Designing a minibinder for a bacterial cupin type-2 domain-containing protein

The target is a bacterial cupin type-2 domain-containing protein, with this sequence: MGNLWQLPDPLPDQEQFDLLLQNSNITLERIVSSGQITPAGEWYDQDRAEWVVLLQGKAEITYDTGELISLNQGDYLLIPARKKHRVTFTSQQPPCIWLALHFS

The starting binder has this sequence: GLEKEAEDFMAYARKHPEKSLAKSIGQLVQLAIRPDPKDPENSFILDLDNLTKRRRMSMKRQLRKYLKMPPDPDEPGSNRRFARKLLKKLEEIR

This is the structural model for those sequences.
């Protein structure tokens, strides 16, 4: 049994990752962010599609087209395979809790 | 091999919780460990190919930061050798 709302104390300086489920078709992970963003010049460009929900906090995802998606608590997004994106904002108070499903 | 060095790094990180970057890297290394399919009860492999992109890029950034820090004379030299090898392998993955 686990709890997606349970945070490390203190929060680490880096994003924290928890692997919840993995097989050959899916990876389900929880991510805790608190101000961390994708550094300038870096892009996530992934072979698998990603369905991601922001369970807590506020965040922004930016596509390489310049399109900016603002996420509030409970918002979810499907990021297609090979769609370049960056996380360009994560709130600190409260920190962001992400639940991300990578699938084929 | 690399798996033994990973065990040694993780053990160091557990013993030194004040070393926050080593602790964070050790946790990421732990998440990449899988039972060895050839000997799942007694052996493990470091499965770098199945990391999500976000985890892999976070791991690379943390390893680069760790390697730029001055060496701690009380830290085993094997830790930095492991970190260099791991970073190189991660950089080889697309």
């Amino acid at each position: 049994m686990g709890n997606l709302w349970q945070l490390p104390d203190p929060l680490p300086d880096q994003e924290q990752f928890d692997l919840l489920l993995q097989n050959s078709n899916i990876t389900l992970e929880r991510i805790v962010s608190s101000g961390q963003i994708t550094p300038a010049g870096e892009w996530y460009d992934q072979d698998r599609a990603e369905w991601v929900v922001l369970l807590q906090g506020k965040a922004e995802i930016t596509y390489d087209t310049g399109e900016l998606i603002s996420l509030n608590q409970g918002d979810y997004l499907l990021i297609p395979a090979r769609k370049k994106h960056r996380v360009t904002f994560t709130s600190q108070q409260p920190p962001c809790i992400w639940l991300a499903l990578h699938f084929s | 091999g690399l798996e033994k060095e990973a065990e040694d790094f993780m053990a160091y990180a557990r013993k030194h919780p004040e070393k926050s970057l080593a602790k964070s890297i050790g946790q990421l290394v732990q998440l990449a460990i899988r039972p060895d399919p050839k000997d799942p009860e007694n052996s493990f492999i470091l499965d770098l190919d199945n990391l999500t992109k976000r985890r892999r890029m976070s791991m690379k950034r943390q390893l680069r930061k760790y390697l730029k820090m001055p060496p701690d004379p009380d830290e085993p030299g094997s830790n930095r050798r492991f970190a260099r090898k791991l970073l190189k392998k991660l950089e080889e993955i697309r």

All structures and binding outcomes here are computer predictions, not measurements.

What is your call on swapping p.Arg34Ile and p.Arg61Pro into the starting binder: keep, cut or indifferent? Cut; predicted binding worsens greatly. The binder's Arg34, on a strand, hydrogen-bonds to target Gln22, while its Arg61, in the third helix, rests against target Pro39 and forms a salt bridge with target Glu42. The variant has no reliable bound structure. Neither new side chain can make those polar bonds, and proline may disrupt the helix, but the two effects cannot be separated.

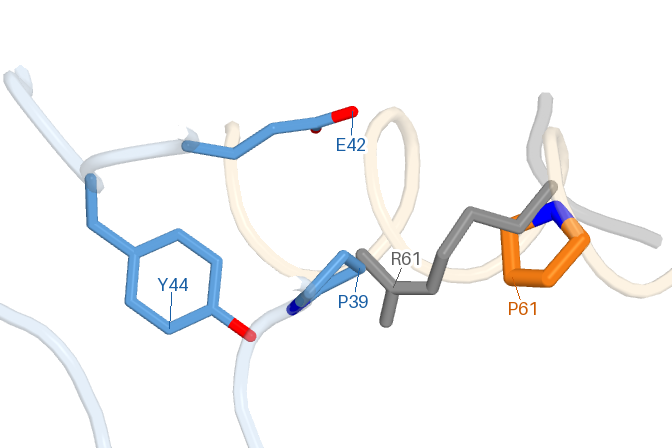
The p.Arg61Pro swap near target Pro39, Glu42 and Tyr44, with the old side chain gray, the new one orange and target residues blue. Each close-up shows one of several predicted models, with close polar atoms joined by dashes; the discussion ignores those that don't recur across predictions.

Which binds more tightly, the variant with p.Arg54Phe and p.Gln62Leu or the starting design? The starting design, by a wide predicted margin. In the binder's third helix, Gln62 touches target Gln14. Binder Arg54 lies against the target's Phe17, Ile31 and Tyr44, while pairing with its Glu15 and hydrogen-bonding to its Ser33. The variant cannot be placed on the target with confidence. Phenylalanine might suit the nonpolar neighbors but offers nothing to the polar ones, and the leucine may share the blame.

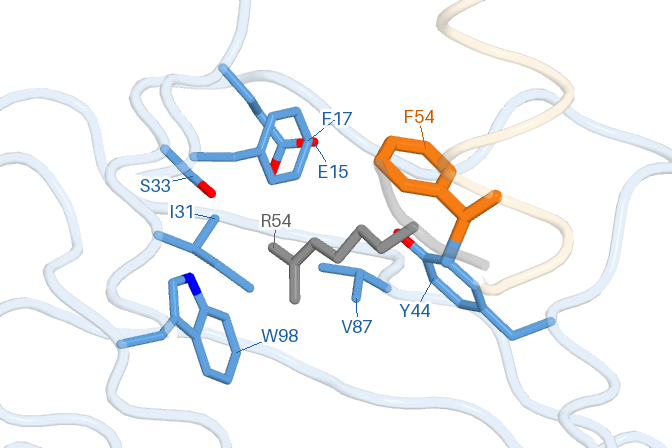
The p.Arg54Phe swap among target Glu15, Phe17, Ile31, Ser33 and Tyr44.

Would you expect p.Lys53Glu to weaken binding? No; binding is predicted to improve. Lys53, in the binder's third helix, touches only target Tyr44. Glutamate keeps that contact and reaches the target's Asp45 and Gln46, hydrogen-bonding to the backbone of both. A carboxylate accepts hydrogen bonds from backbone NH groups, which lysine cannot do, and this probably explains how an acid helps even beside an aspartate. This variant becomes the best design so far, and the swap carries forward.

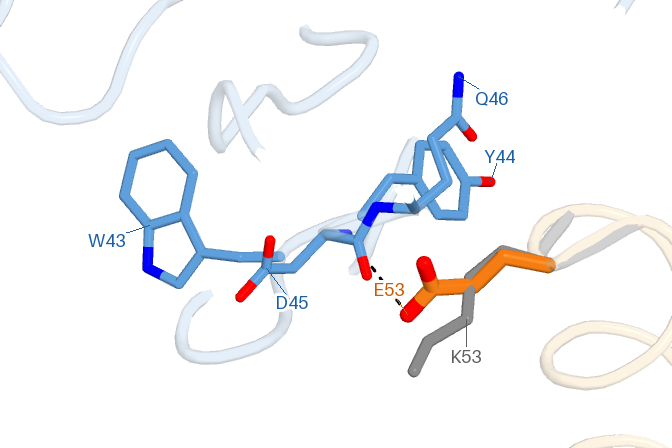
The p.Lys53Glu swap beside target Tyr44, Asp45 and Gln46.

Keep or cut p.Leu21Tyr with p.Leu31Phe, both in the binder's second helix? Cut; computed binding falls sharply. Leu21 only grazes target Gln14, and tyrosine finds no lasting partner. Phe31 meets target Phe17 as leucine does. Binder Arg55 gains a bond to the backbone of Phe17, but binder Leu28 leaves that ring, Thr52 leaves target Thr27, and Glu53 loses its bond to target Gln46. The added bulk at either position may shift how the binder sits.

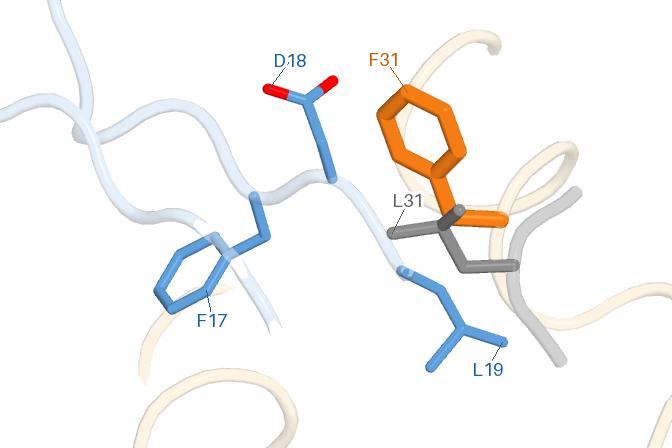
The p.Leu31Phe swap near target Phe17, Asp18 and Leu19.

Compare the variant carrying p.Asn50Leu and p.Arg55Lys with the best design so far: which holds the target better? Neither; their predicted binding is about equal. Binder position 50, in a loop, bonds to target Gln22 through its own backbone, which leucine can also do. Lys55, in the third helix, preserves arginine's contact with target Phe17 and salt bridge with target Glu29. Binder Leu31 moves from Phe17 to target Leu19, and the links from Arg34 to target Gln22 and Thr52 to target Thr27 lapse, with no apparent net cost. Neither swap is kept.

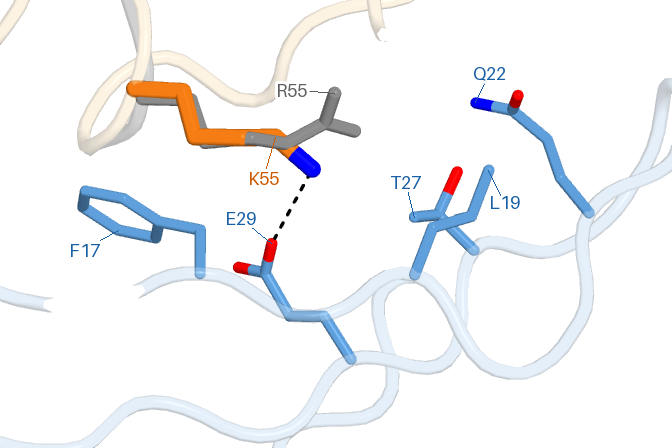
The p.Arg55Lys swap near target Phe17, Leu19 and Glu29.

Should p.Leu31Trp bind less well than the best design so far? Yes, far weaker binding is expected. The binder's Leu31 nestles against target Phe17, whereas tryptophan lies against target Gln16 instead. The large ring probably does not fit the space leucine fills, and so trades a hydrophobic partner for a polar one.

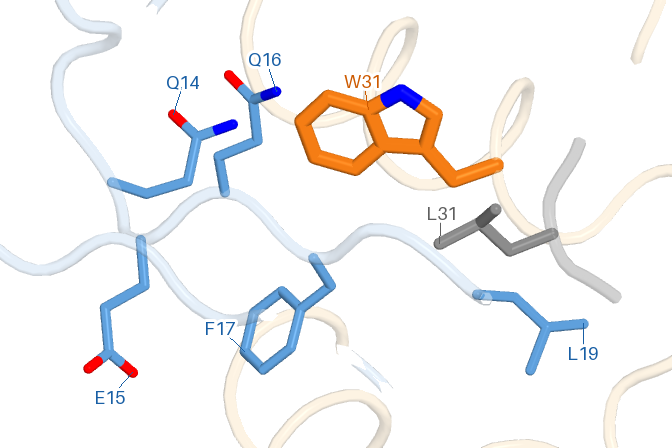
The p.Leu31Trp swap beside target Gln16 and Phe17.

What is your verdict on p.Asn50Ser with p.Glu53Asn? Cut; modelled binding is much worse. Binder Ser50 retains the backbone bond to target Gln22. Binder Asn53 still touches the target's Tyr44 and Gln46 and bonds to the backbone of its Asp45, but loses the bond to Gln46. Elsewhere, binder Arg55 reaches target Leu19, and binder Arg94 pairs with target Asp47 while nearing the like-charged target Arg82. The shorter, neutral asparagine may grip the loop less well, though serine could also contribute.

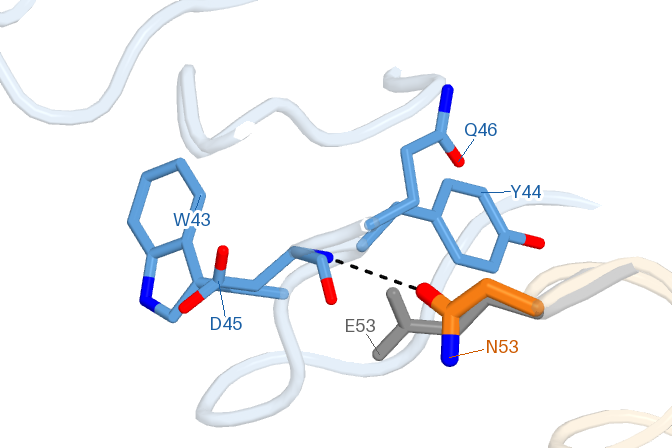
The p.Glu53Asn swap beside target Tyr44, Asp45 and Gln46.

Which binds more tightly, the p.Arg54Met variant or the best design so far? The best design so far is predicted to be much tighter. With this swap alone, no dependable complex emerges. Methionine can mimic the nonpolar stem of the binder's arginine, but not the charged tip that engages target Glu15 and Ser33. That suggests hydrophobic contact is not enough here.

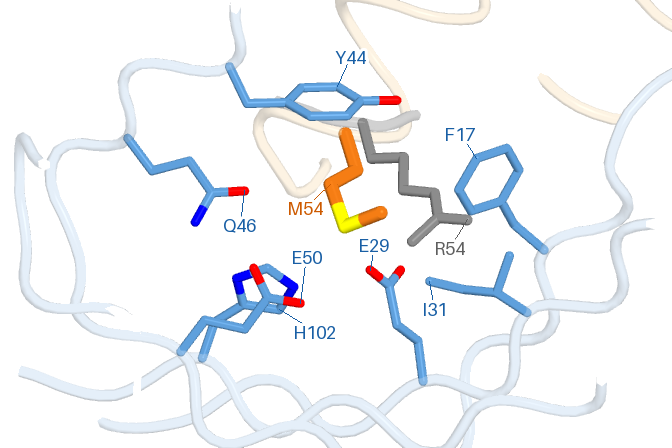
The p.Arg54Met swap among target Phe17, Ile31 and Tyr44.

Would you anticipate weaker binding from p.Gln62Lys? Yes, the prediction is much weaker. The binder's Gln62 simply rests against target Gln14, yet with lysine the binding arrangement becomes uncertain. That modest contact does not explain so large an effect.

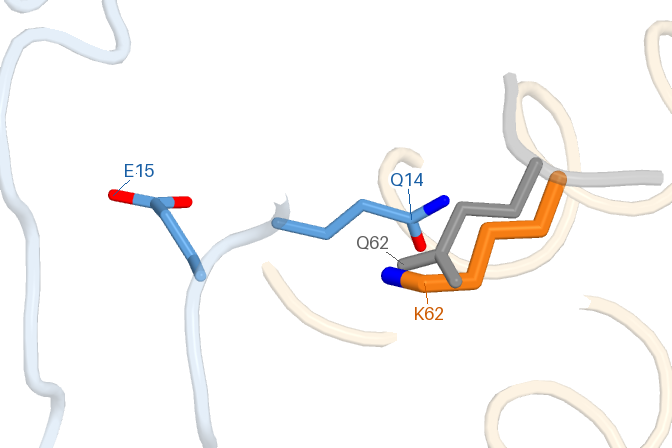
The p.Gln62Lys swap near target Gln14 and Glu15.

Is p.Met57Asp one to keep, cut or shrug at? Cut; predicted binding drops steeply. Met57, in the binder's third helix, lies across target Glu42 and Tyr44. Aspartate still touches Tyr44 but brings a negative charge close to Glu42. Binder Glu53 also loses its snug fit against target Asp45 and its bond to target Gln46. Charge repulsion and a smaller nonpolar surface are both plausible causes.

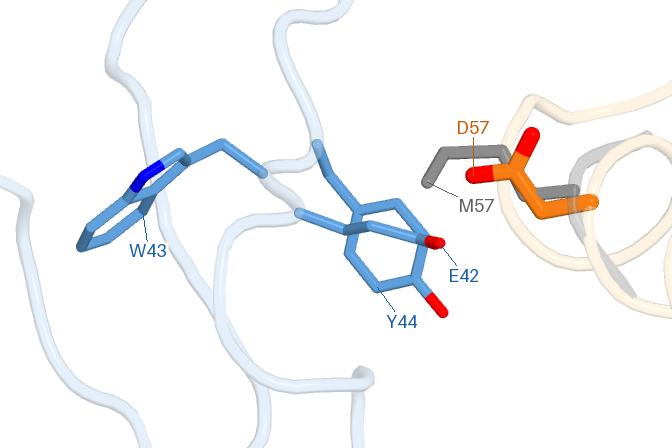
The p.Met57Asp swap beside target Glu42, Trp43 and Tyr44.

Set p.Leu31Arg with p.Asn50Gln against the best design so far: which is tighter? The best design so far; the variant's computed binding is weaker. Binder Arg31 leaves target Phe17 to touch target Gln16 and form a salt bridge with target Asp18, while binder Gln50 keeps the backbone bond to target Gln22. The binder's Leu28, Arg34 and Thr52 lose their respective contacts with target Phe17, Gln22 and Thr27, and its Arg94 approaches target Arg82. The new salt bridge apparently cannot repay these losses, whichever swap causes them.

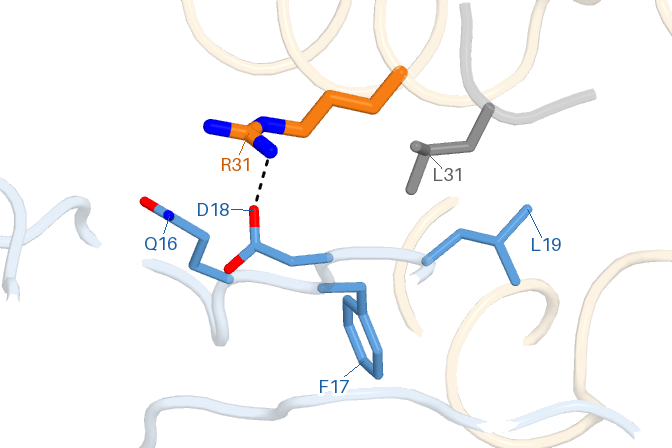
The p.Leu31Arg swap near target Gln16, Phe17 and Asp18.

Would you expect p.Arg61Met with p.Lys65Leu, both in the binder's third helix, to loosen binding? Yes, a large loss is predicted. Met61 stays against target Pro39 but cannot form the salt bridge with target Glu42, and Leu65 only brushes target Gln14, as lysine does. Binder Met57 gains contact with Pro39, but Glu53 loses its bond to target Gln46 and Arg94 nears target Arg82. The missing salt bridge is a likely culprit, though this pair cannot isolate it.

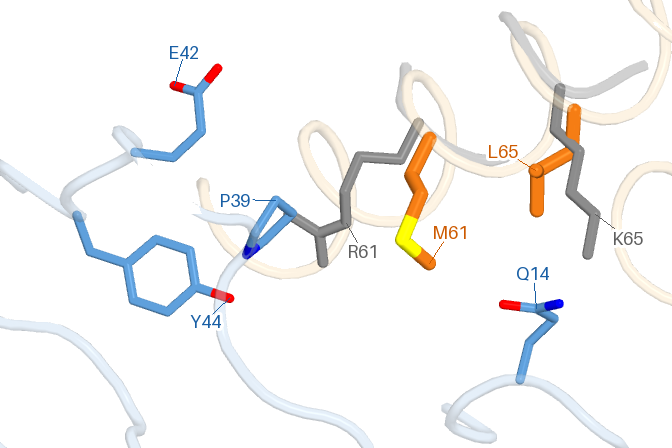
The p.Arg61Met and p.Lys65Leu swaps near target Gln14, Pro39 and Glu42.

How would you call p.Arg54Lys? Cut; modelled binding worsens greatly. The binder's lysine still touches target Phe17 and Tyr44, but abandons the target's Glu15, Ile31 and Ser33 for hydrogen bonds to its Gln46 and His85 and a salt bridge with its Glu50. Binder Asn50 adds a bond to target Gln22 as Arg34 loses one, and binder Arg55 settles against target Leu19 and Glu29. Positive charge alone seems insufficient, so the site probably needs arginine's reach and flat, hydrogen-bonding tip.

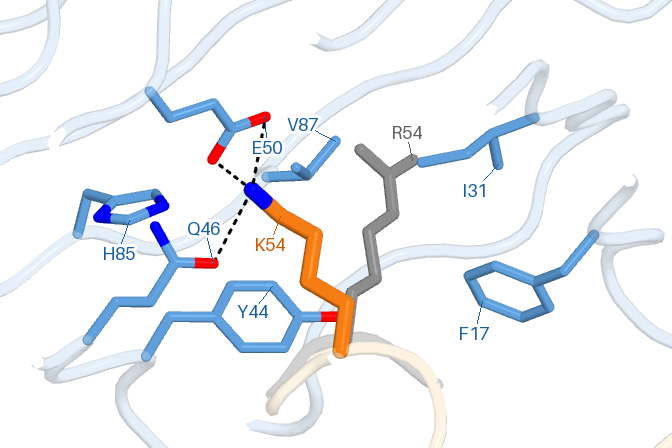
The p.Arg54Lys swap among target Phe17, Tyr44, Gln46, Glu50 and His85.

Which has the firmer hold, the variant with p.Leu21Gly and p.Arg54Ile or the best design so far? The best design so far, by a large predicted margin. The variant yields no trustworthy bound arrangement. Glycine removes only a glancing contact with target Gln14, but may loosen the binder's second helix. Isoleucine cannot bond to target Glu15 or Ser33, which fits the other losses at binder position 54.

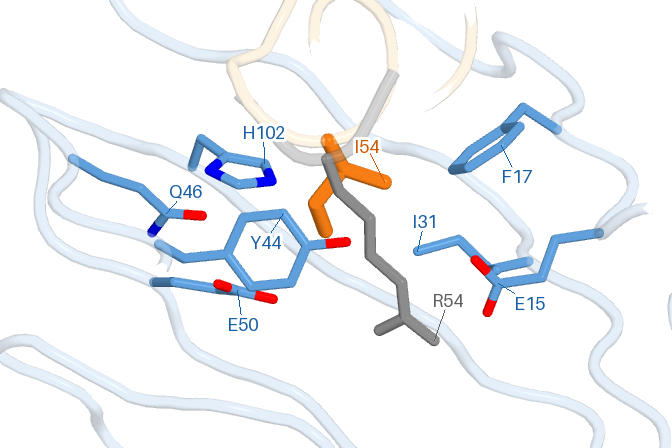
The p.Arg54Ile swap among target Glu15, Phe17, Ile31 and Tyr44.

Should p.Leu31His with p.Glu53Arg bind less well? Yes, much poorer binding is anticipated. Binder His31 bonds to the backbone of target Phe17 in place of leucine's hydrophobic contact. Binder Arg53 still touches target Tyr44 and Gln46 and bonds to the backbone of target Asp45, but the bond to Gln46 disappears, as does the contact of binder Thr52 with target Thr27. Either swap could be responsible, since each gives up an interaction of the residue it replaces.

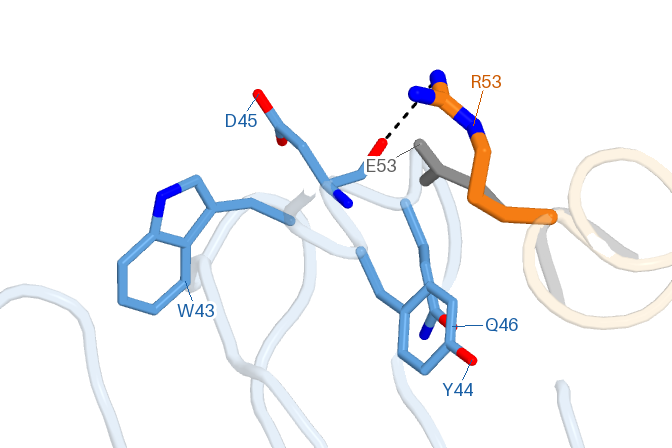
The p.Glu53Arg swap beside target Tyr44, Asp45 and Gln46.

Keep or cut p.Arg61Met on its own? Cut; computed binding is far worse. The binder's methionine again touches target Pro39 without pairing with target Glu42. Binder Met57 reaches Pro39 and Asn50 adds a bond to target Gln22, but Arg34 lets go of Gln22, and both Leu28 and Leu31 come away from target Phe17. This swap is enough without p.Lys65Leu, suggesting that the salt bridge helps seat the whole binder.

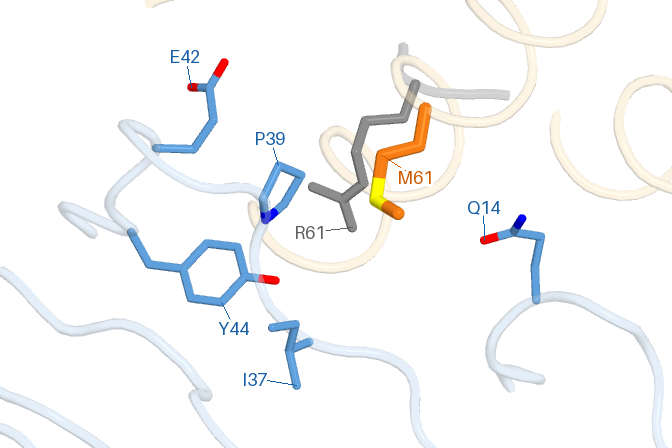
The p.Arg61Met swap near target Pro39, Glu42 and Tyr44.

Between the p.Met57Asn variant and the best design so far, which binds better? The best design so far; the variant is predicted to be weaker. The binder's asparagine hydrogen-bonds to target Glu42 but gives up methionine's close fit against that residue and target Tyr44. The penalty is smaller than with aspartate, plausibly because there is no charge clash, yet a long nonpolar side chain still seems to suit this surface better.

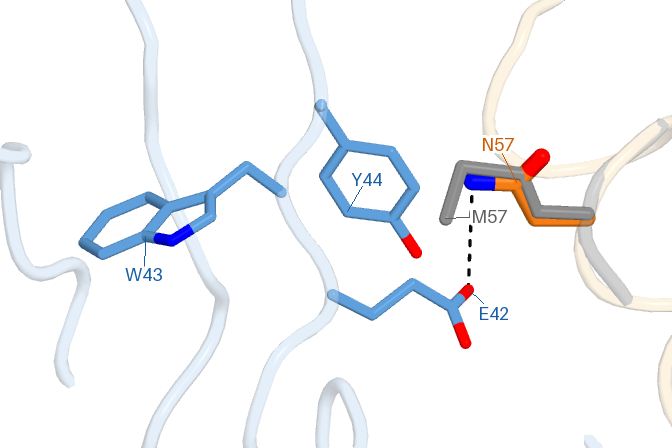
The p.Met57Asn swap beside target Glu42, Trp43 and Tyr44.

Would you expect p.Asn50Lys to bind less well? Yes, predicted binding is far weaker. The binder's backbone bond to target Gln22 survives, and the visible loss lies elsewhere, in the bond from binder Glu53 to target Gln46. Lysine may disturb the loop leading into the third helix, but the contacts do not show why it costs so much when leucine, alongside p.Arg55Lys, is tolerated.

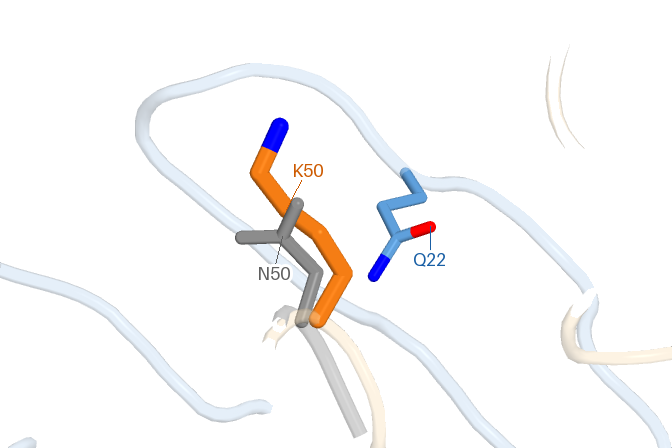
The p.Asn50Lys swap beside target Gln22.

What is your call on p.Gln27Arg with p.Arg55Met? Keep; predicted binding improves. Gln27, in the binder's second helix, has no stable partner, whereas arginine lies against target Gln16, bonds to the backbone of target Phe17 and forms a salt bridge with target Asp18. Binder Met55 gives up the salt bridge with target Glu29 but fits against the target's Phe17, Leu19 and Glu29. Binder Asn50 adds a bond to target Gln22, while Thr52 leaves target Thr27 and Arg94 nears target Arg82. Reaching Asp18 with Leu31 still in place may help, as may methionine's hydrophobic fit, but neither swap is tested alone. Both are kept.

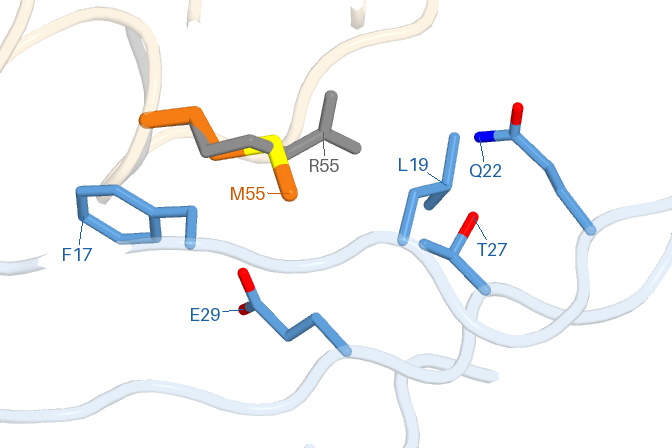
The p.Arg55Met swap near target Phe17, Leu19 and Glu29.

This last variant is the best overall. It combines p.Gln27Arg, p.Lys53Glu and p.Arg55Met, has a confidently modelled interface, and is predicted to bind far better than the starting design.

Its sequence is: GLEKEAEDFMAYARKHPEKSLAKSIGRLVQLAIRPDPKDPENSFILDLDNLTERMRMSMKRQLRKYLKMPPDPDEPGSNRRFARKLLKKLEEIR

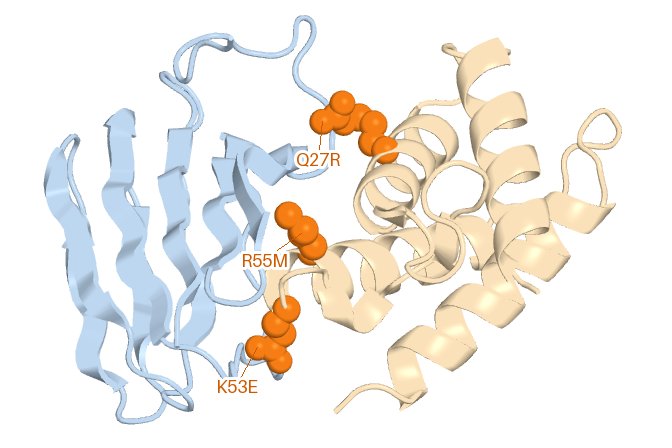
The final complex, with the target pale blue, the binder pale orange and the side chains that differ from the start as orange spheres.

What, then, does this target want from a binder? The predictions favor surrounding target Phe17 with the binder's Leu28, Leu31, Met55 and Ser58, and anchoring the third helix with charged side chains. Binder Arg54 is the most exacting, reaching target Glu15 and Ser33 past nonpolar neighbors, with even lysine a poor substitute. Binder Arg61 pairs with target Glu42, Glu53 holds the backbone of target Asp45 and Gln46, and the long, nonpolar Met57 covers target Glu42, Trp43 and Tyr44. Binder Arg27, which reaches target Asp18, is favored in combination with Met55. From the binder's loop, Asn50 bonds to target Gln22 and Thr52 to target Glu29.

The predictions argue against replacing binder Arg54 or Arg61, putting short polar or acidic side chains at 57, or using lysine at 50 or 62. Tryptophan at 31 is also disfavored, as is every tested pair that replaces Leu31 or Glu53. A new hydrogen bond or salt bridge looks most promising when it leaves these anchors and the hydrophobic contacts around target Phe17 intact.